Researcher: The target is a RiboL-PSP-HEPN domain-containing protein from Cyanophyceae.

Target sequence: MSLQSFHRRKTKIDSLIDKAKTIDDIEINNDFARYITVRISGLIEVTVRECYDQYTSGKAAPDVHRYVRRKLKRFQNPRVKDVIELARDFNEGWAVELEGIDLEVRDAVDSIVTIRHSVAHGGEQGVTLAKVEQYYQQVLKFLELIQRQCEIM

Starting minibinder: EEHRDEHRIFLAILFEILFEFEEDAEDDLEEIEKGFVDPDDVIEFLEIEARFLLRFLKQNGDGREEYEEIKRFLKRILQKVKAALERAIRRG

Folding the sequences together gives this model.
Amino acid sequence: MSLQSFHRRKTKIDSLIDKAKTIDDIEINNDFARYITVRISGLIEVTVRECYDQYTSGKAAPDVHRYVRRKLKRFQNPRVKDVIELARDFNEGWAVELEGIDLEVRDAVDSIVTIRHSVAHGGEQGVTLAKVEQYYQQVLKFLELIQRQCEIM
Amino acid sequence: EEHRDEHRIFLAILFEILFEFEEDAEDDLEEIEKGFVDPDDVIEFLEIEARFLLRFLKQNGDGREEYEEIKRFLKRILQKVKAALERAIRRG
């Protein structure tokens, strides 16, 4: 896993947002907003798993790394609280730093999770593209913090 | 007119989304084979994306032939995912 992998996934989401902004039909625009939210939730999951996997790969013996990887496999659609609990298992200081993030960042991550849950169960929870873009920018701040903690830059 | 230009834009976006969907599915399959992700999580995520694409096609696909072509493409991707999942289950 690398920073290049994160940037590739980010570039795809950026492209989808840019394309969705060209659509004037409000129903279609809202559909894209929900779809992009799902893509952002995937970015969160994958980035967190890959950061901790890469960190462990650089620090632990192969059999310990394998154990961590199997535990990370179950880490899905996390709220900030879930990420804090995972971080605490690795490093108390990481968890404390995450506990101190801005409420706007916490709200954005948790909102992405809530909307994904709704969409996954066939719900049509409303979200505008503008709001999704706001959440996305805060999500990026959250992920950059985790990347720095795990020494991925 | 503007409606027809808007329709062509929507179709172009949809085809690009399908291309990205195929790339993402291939990446997800690779991660399943490596044991990095739970196959059930990948299935859930792909189902969400497939439902979106099918709903988008029903709402915006005035061209029936283009709709059928997109459906065939999506089915092909899902078959690739199914085959890879079966391999991952046998190995693991």

Modeller: All structures and binding changes here are computed predictions, unconfirmed by measurement.

Researcher: Can you tell me whether the binder edits I9T and D41H damage the interface?

Modeller: No, they likely benefit binding, and this variant becomes the parent. On binder helix 2, D41 forms a salt bridge with target R116 but sits near the like-charged E45. H41 gives up that bridge and hydrogen-bonds to E45, plausibly relieving repulsion. Binder position 9 only grazes target T22 either way, though neither edit is isolated.

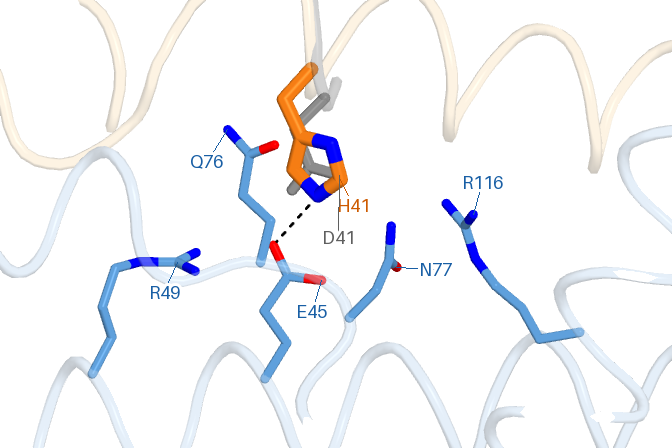
D41H near target E45, Q76 and R116, with the old side chain gray, the new one orange and target residues blue. Each close-up shows one of several predicted models, with close polar atoms joined by dashes; the description keeps to bonds found in a majority of the models.

Researcher: If I13L and H41K were the only differences from the parent, would binding remain the same?

Modeller: No, it is predicted to decrease sharply. Binder I13 rests against target K19, I23 and F32, while binder H41 bonds to target E45. Either fit may be disturbed, but the variant cannot be placed reliably enough to tell.

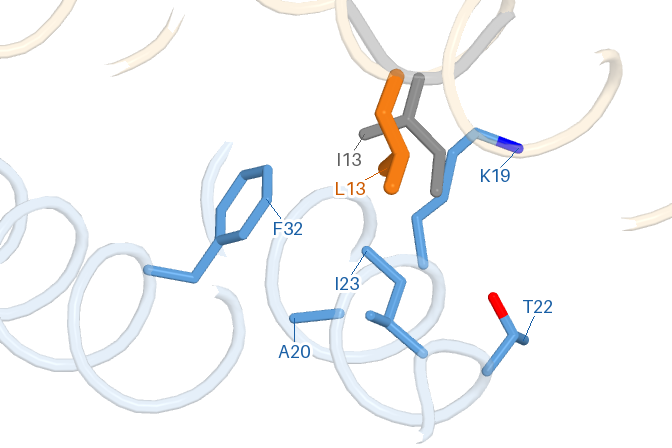
I13L beside target K19, I23 and F32.

Researcher: Judge the E16K and F36W variant: does binding drop?

Modeller: No, predicted binding holds steady, so the parent stays. Binder position 16 trades a salt bridge with target K19 for a hydrogen bond to S15 and contact with L16, which may compensate. In the binder's loop, either ring at 36 lies against target R69.

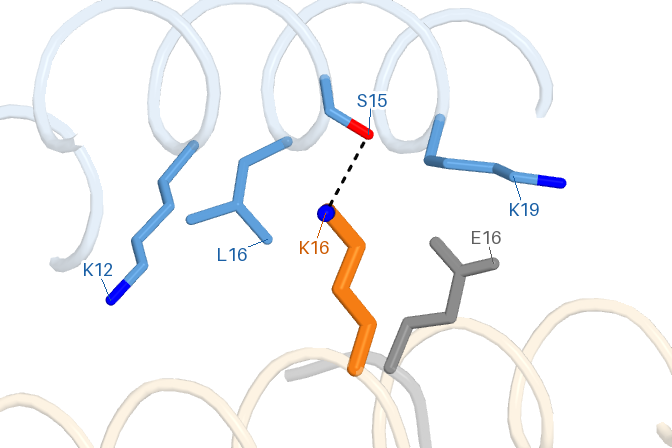
E16K beside target S15, L16 and K19.

Researcher: Say what F10W with E23W does to the interaction.

Modeller: It loosens the modelled interaction. Binder E23 pairs with target K12, whereas W23 leans on target R8, and either ring at binder position 10 makes only glancing contact. The lost salt bridge may matter, but the edits come together.

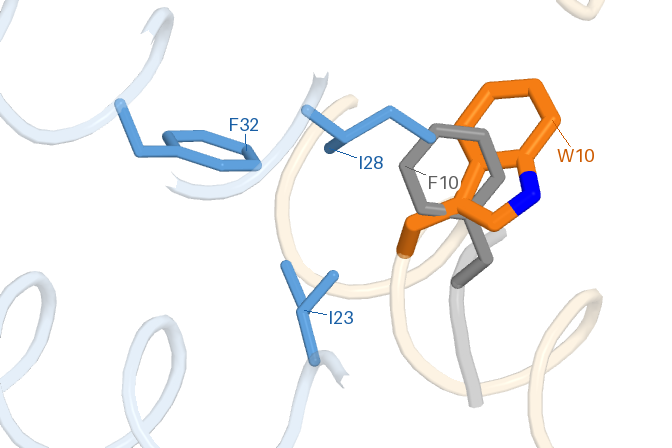
F10W beside target I23, I28 and F32.

Researcher: Do E16K and F56R damage the interface?

Modeller: Yes, binding likely suffers badly, and no dependable bound structure emerges. Binder F56 covers target I28, D31 and F32, a largely hydrophobic patch that may suit arginine poorly. E16K removes the pairing with target K19 but is tolerated alongside F36W, so F56R is the likelier cause.

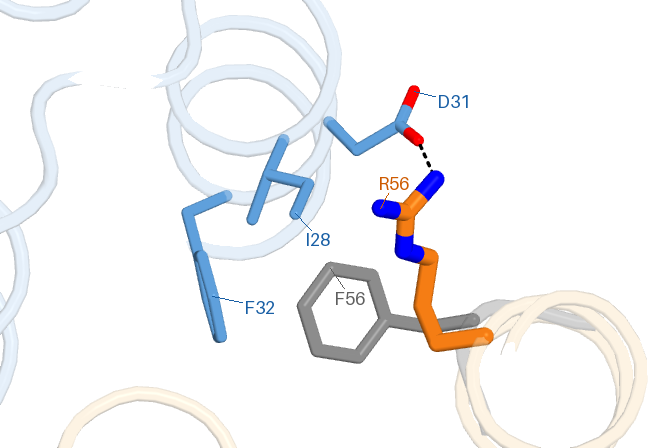
F56R beside target I28, D31 and F32.

Researcher: With E20R alone, would binding remain the same?

Modeller: No, it would be expected to decrease. Binder E20 lies against target K12. The arginine's placement is uncertain, but a positive charge there probably meets repulsion.

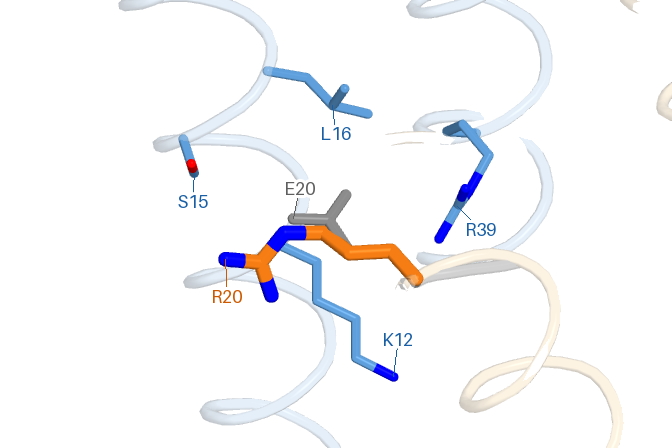
E20R beside target K12 and R39.

Researcher: Judge F36L: does binding drop?

Modeller: No, predicted binding climbs, and the edit is kept. The binder's loop residue exchanges contact with target R69 for D53 and L72, so leucine may fit this surface better than an aromatic ring. Elsewhere, binder E20 gains a salt bridge with target R39.

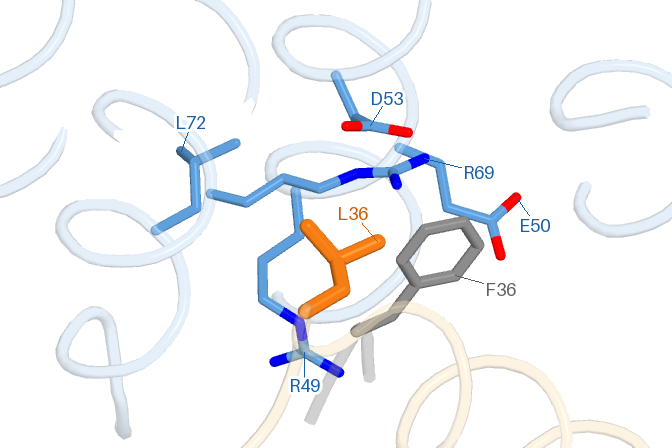
F36L beside target D53, R69 and L72.

Researcher: What do I17Q and D28E do to the interaction?

Modeller: They are predicted to tighten it, and both carry forward. On helix 1, binder Q17 loses isoleucine's contact with target F32, keeps L16 and Y35, and adds hydrogen bonds to Y35 and R39. The longer binder E28 retains a salt bridge with target R9 and also reaches R49. Either set of new polar contacts could contribute.

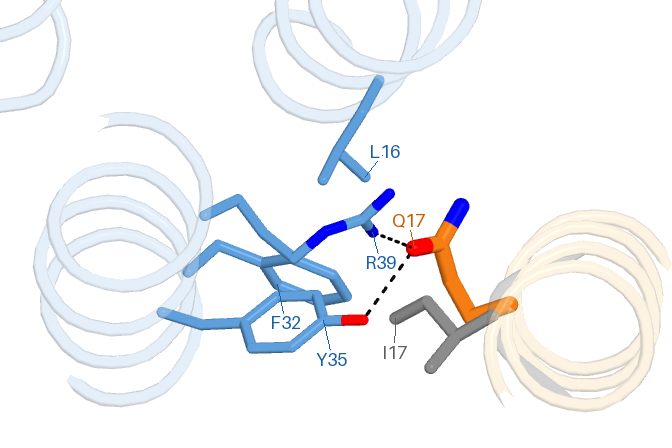
I17Q beside target L16, Y35 and R39.

Researcher: Would F10E with D38H damage the interface?

Modeller: Yes, binding likely suffers greatly. In the parent, binder F10 now nestles against target I28 and F32, while binder D38 just skims target K73 and Q76. An acid in that hydrophobic patch could be costly, but there is no trustworthy structure of the variant to confirm it.

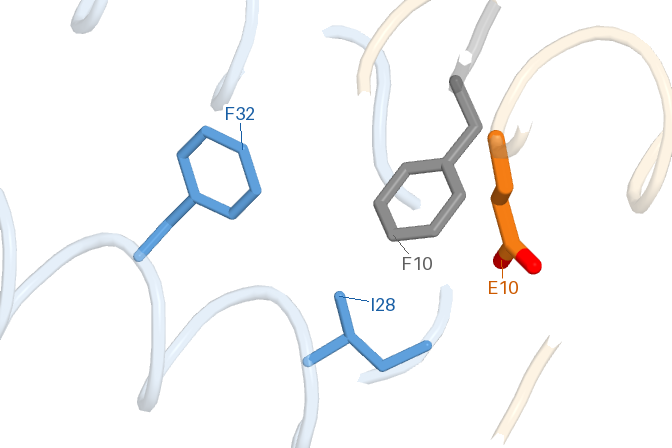
F10E beside target I28 and F32.

Researcher: If only D24I and F45T differed, would binding remain the same?

Modeller: Yes, it is expected to stay about the same, so neither is kept. Binder position 24 gives up salt bridges with target R9, K12 and R39, though isoleucine still touches R39. Binder position 45 exchanges packing against target V38, G42 and R116 for a hydrogen bond to R116, with which binder E44 also pairs. Gains and losses may cancel.

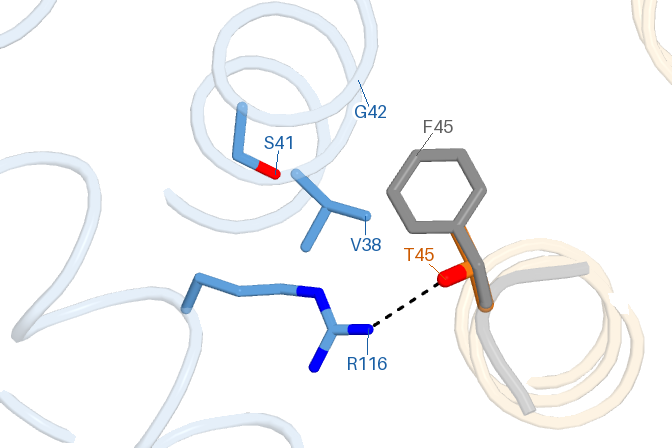
F45T beside target V38, G42 and R116.

Researcher: Judge F52I: does binding drop?

Modeller: Yes, it drops in the prediction. Binder position 52 keeps target Y35 and V119 but swaps R34 for V38, and binder R55 and Q59 lose their polar links to target D31. The flat ring may help seat this stretch of helix 2.

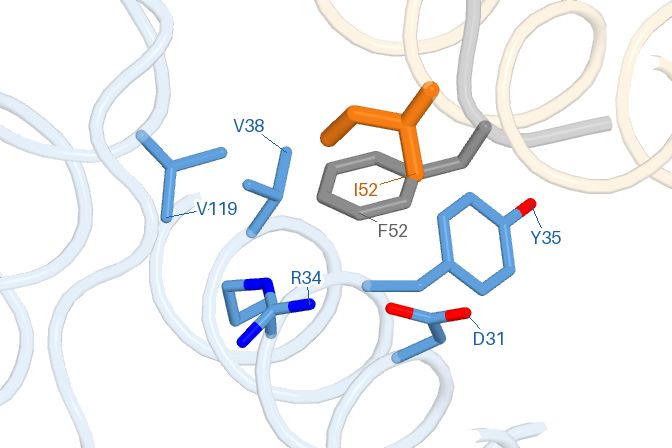
F52I beside target R34, Y35, V38 and V119.

Researcher: Say what E20F with F45T does.

Modeller: Nothing notable; the modelled interaction holds and the parent stays. Binder F20 still touches target K12 but cannot form the salt bridge with R39. Binder T45 and E44 again engage target R116, perhaps offsetting that loss and the missing ring at 45.

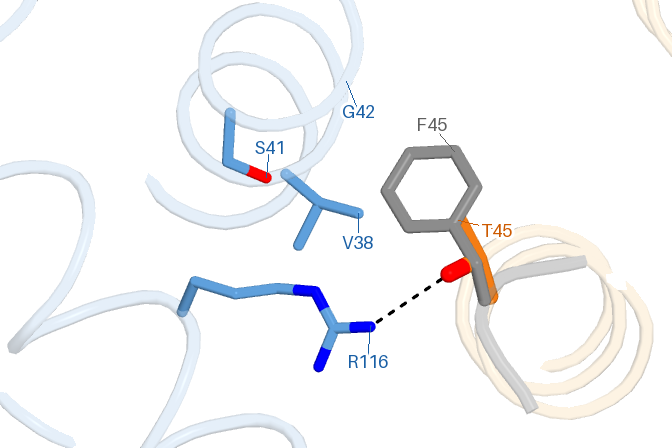
F45T beside target V38, S41, G42 and R116.

Researcher: Does E20F with E23V damage the interface?

Modeller: Yes, binding likely suffers severely. Binder F20 stays against target K12, adding a backbone hydrogen bond but losing the R39 bridge. Binder V23 merely brushes target R8 and K12, where glutamate forms salt bridges. Since E20F is tolerated with F45T, I suspect E23V, or the removal of both acids at once.

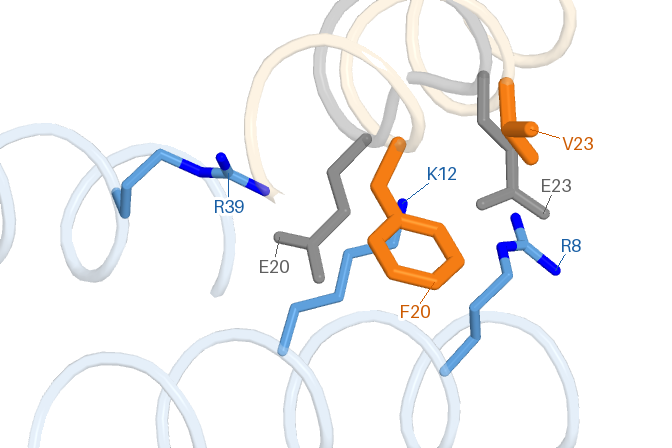
E20F and E23V beside target R8, K12 and R39.

Researcher: With D24Y and K34R, would binding remain the same?

Modeller: No, computed binding decreases steeply. Binder Y24 makes little contact and forfeits the bridges to target R9, K12 and R39. Binder R34 gains bridges to target E50 and D53 but remains near the positive R69. D24I also removes the acid and is tolerated with F45T, so tyrosine's bulk or K34R may be responsible.

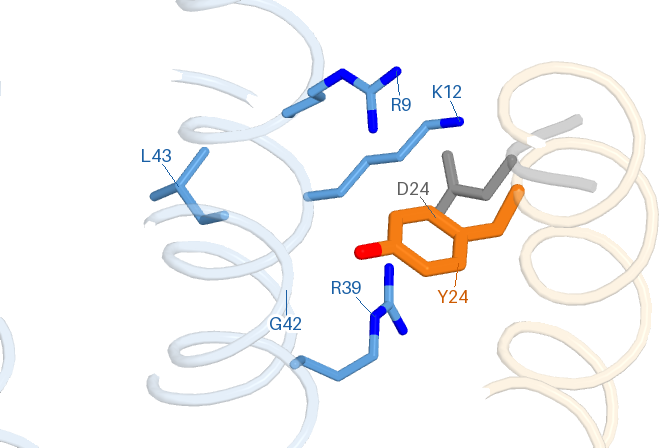
D24Y beside target R9, K12 and R39.

Researcher: Judge F10M with R64E: does binding drop?

Modeller: No, it is predicted to climb, and both edits join the parent. Binder M10 touches target I28 and F32 just as phenylalanine does, and position 64, on binder helix 3, has no lasting target contact before or after. The contacts do not explain the gain.

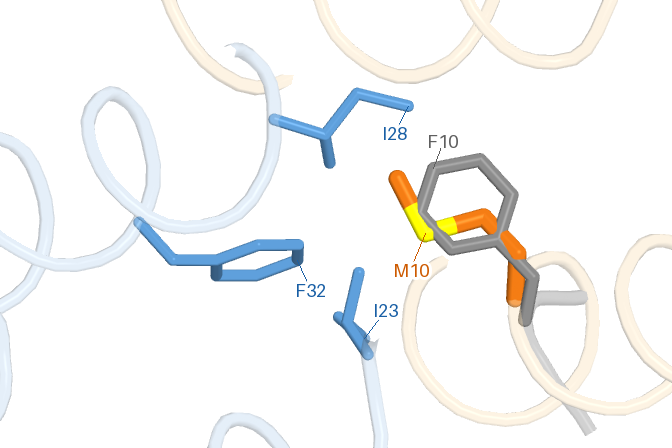
F10M beside target I23, I28 and F32.

Researcher: Say what K34I and F56M do to the interaction.

Modeller: They loosen it greatly in the prediction. Binder I34 still touches target R69, now without the like charge, and binder M56 keeps the ring's partners, target D31, F32 and Y35. Binder L36 and Q59 lose contact with target R69 and I28 respectively, but that hardly explains so large a fall.

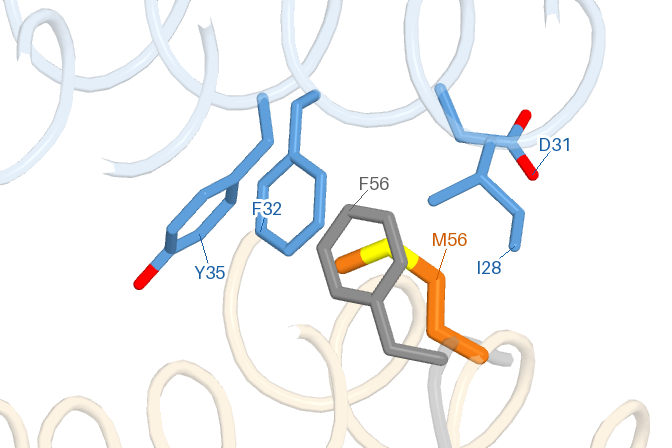
F56M beside target D31, F32 and Y35.

Researcher: Which design is best overall?

Modeller: The one carrying I9T, F10M, I17Q, D28E, F36L, D41H and R64E. It is predicted to bind far better than the start, with a confidently modelled interface.

Its sequence: EEHRDEHRTMLAILFEQLFEFEEDAEDELEEIEKGLVDPDHVIEFLEIEARFLLRFLKQNGDGEEEYEEIKRFLKRILQKVKAALERAIRRG

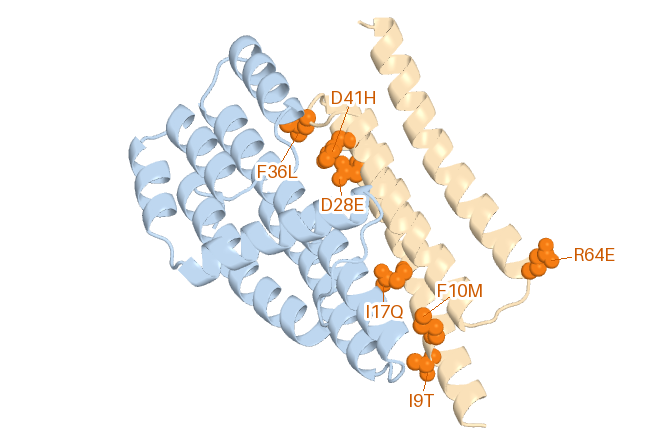
The final complex, with the target pale blue, the binder pale orange and side chains that differ from the start as orange spheres.

Researcher: What does this target want from a binder?

Modeller: The predictions favor hydrophobic binder residues M10, I13 and F56 around target F32, and an aromatic F52 against target R34 and Y35. Along helix 1 they favor acids, notably E23 and E28, facing the target's lysine and arginines, with binder Q17 hydrogen-bonding to target Y35 and R39. They also favor leucine at binder position 36, near target L72, and designs with histidine at 41, beside target E45.

Binder positions 16, 20, 24 and 45 tolerate some substitutions. The predictions argue against arginine at 20 and isoleucine at 52. Less certainly, because those edits come in pairs, they argue against charge at 10, losing the acid at 23, and replacing the ring at 56.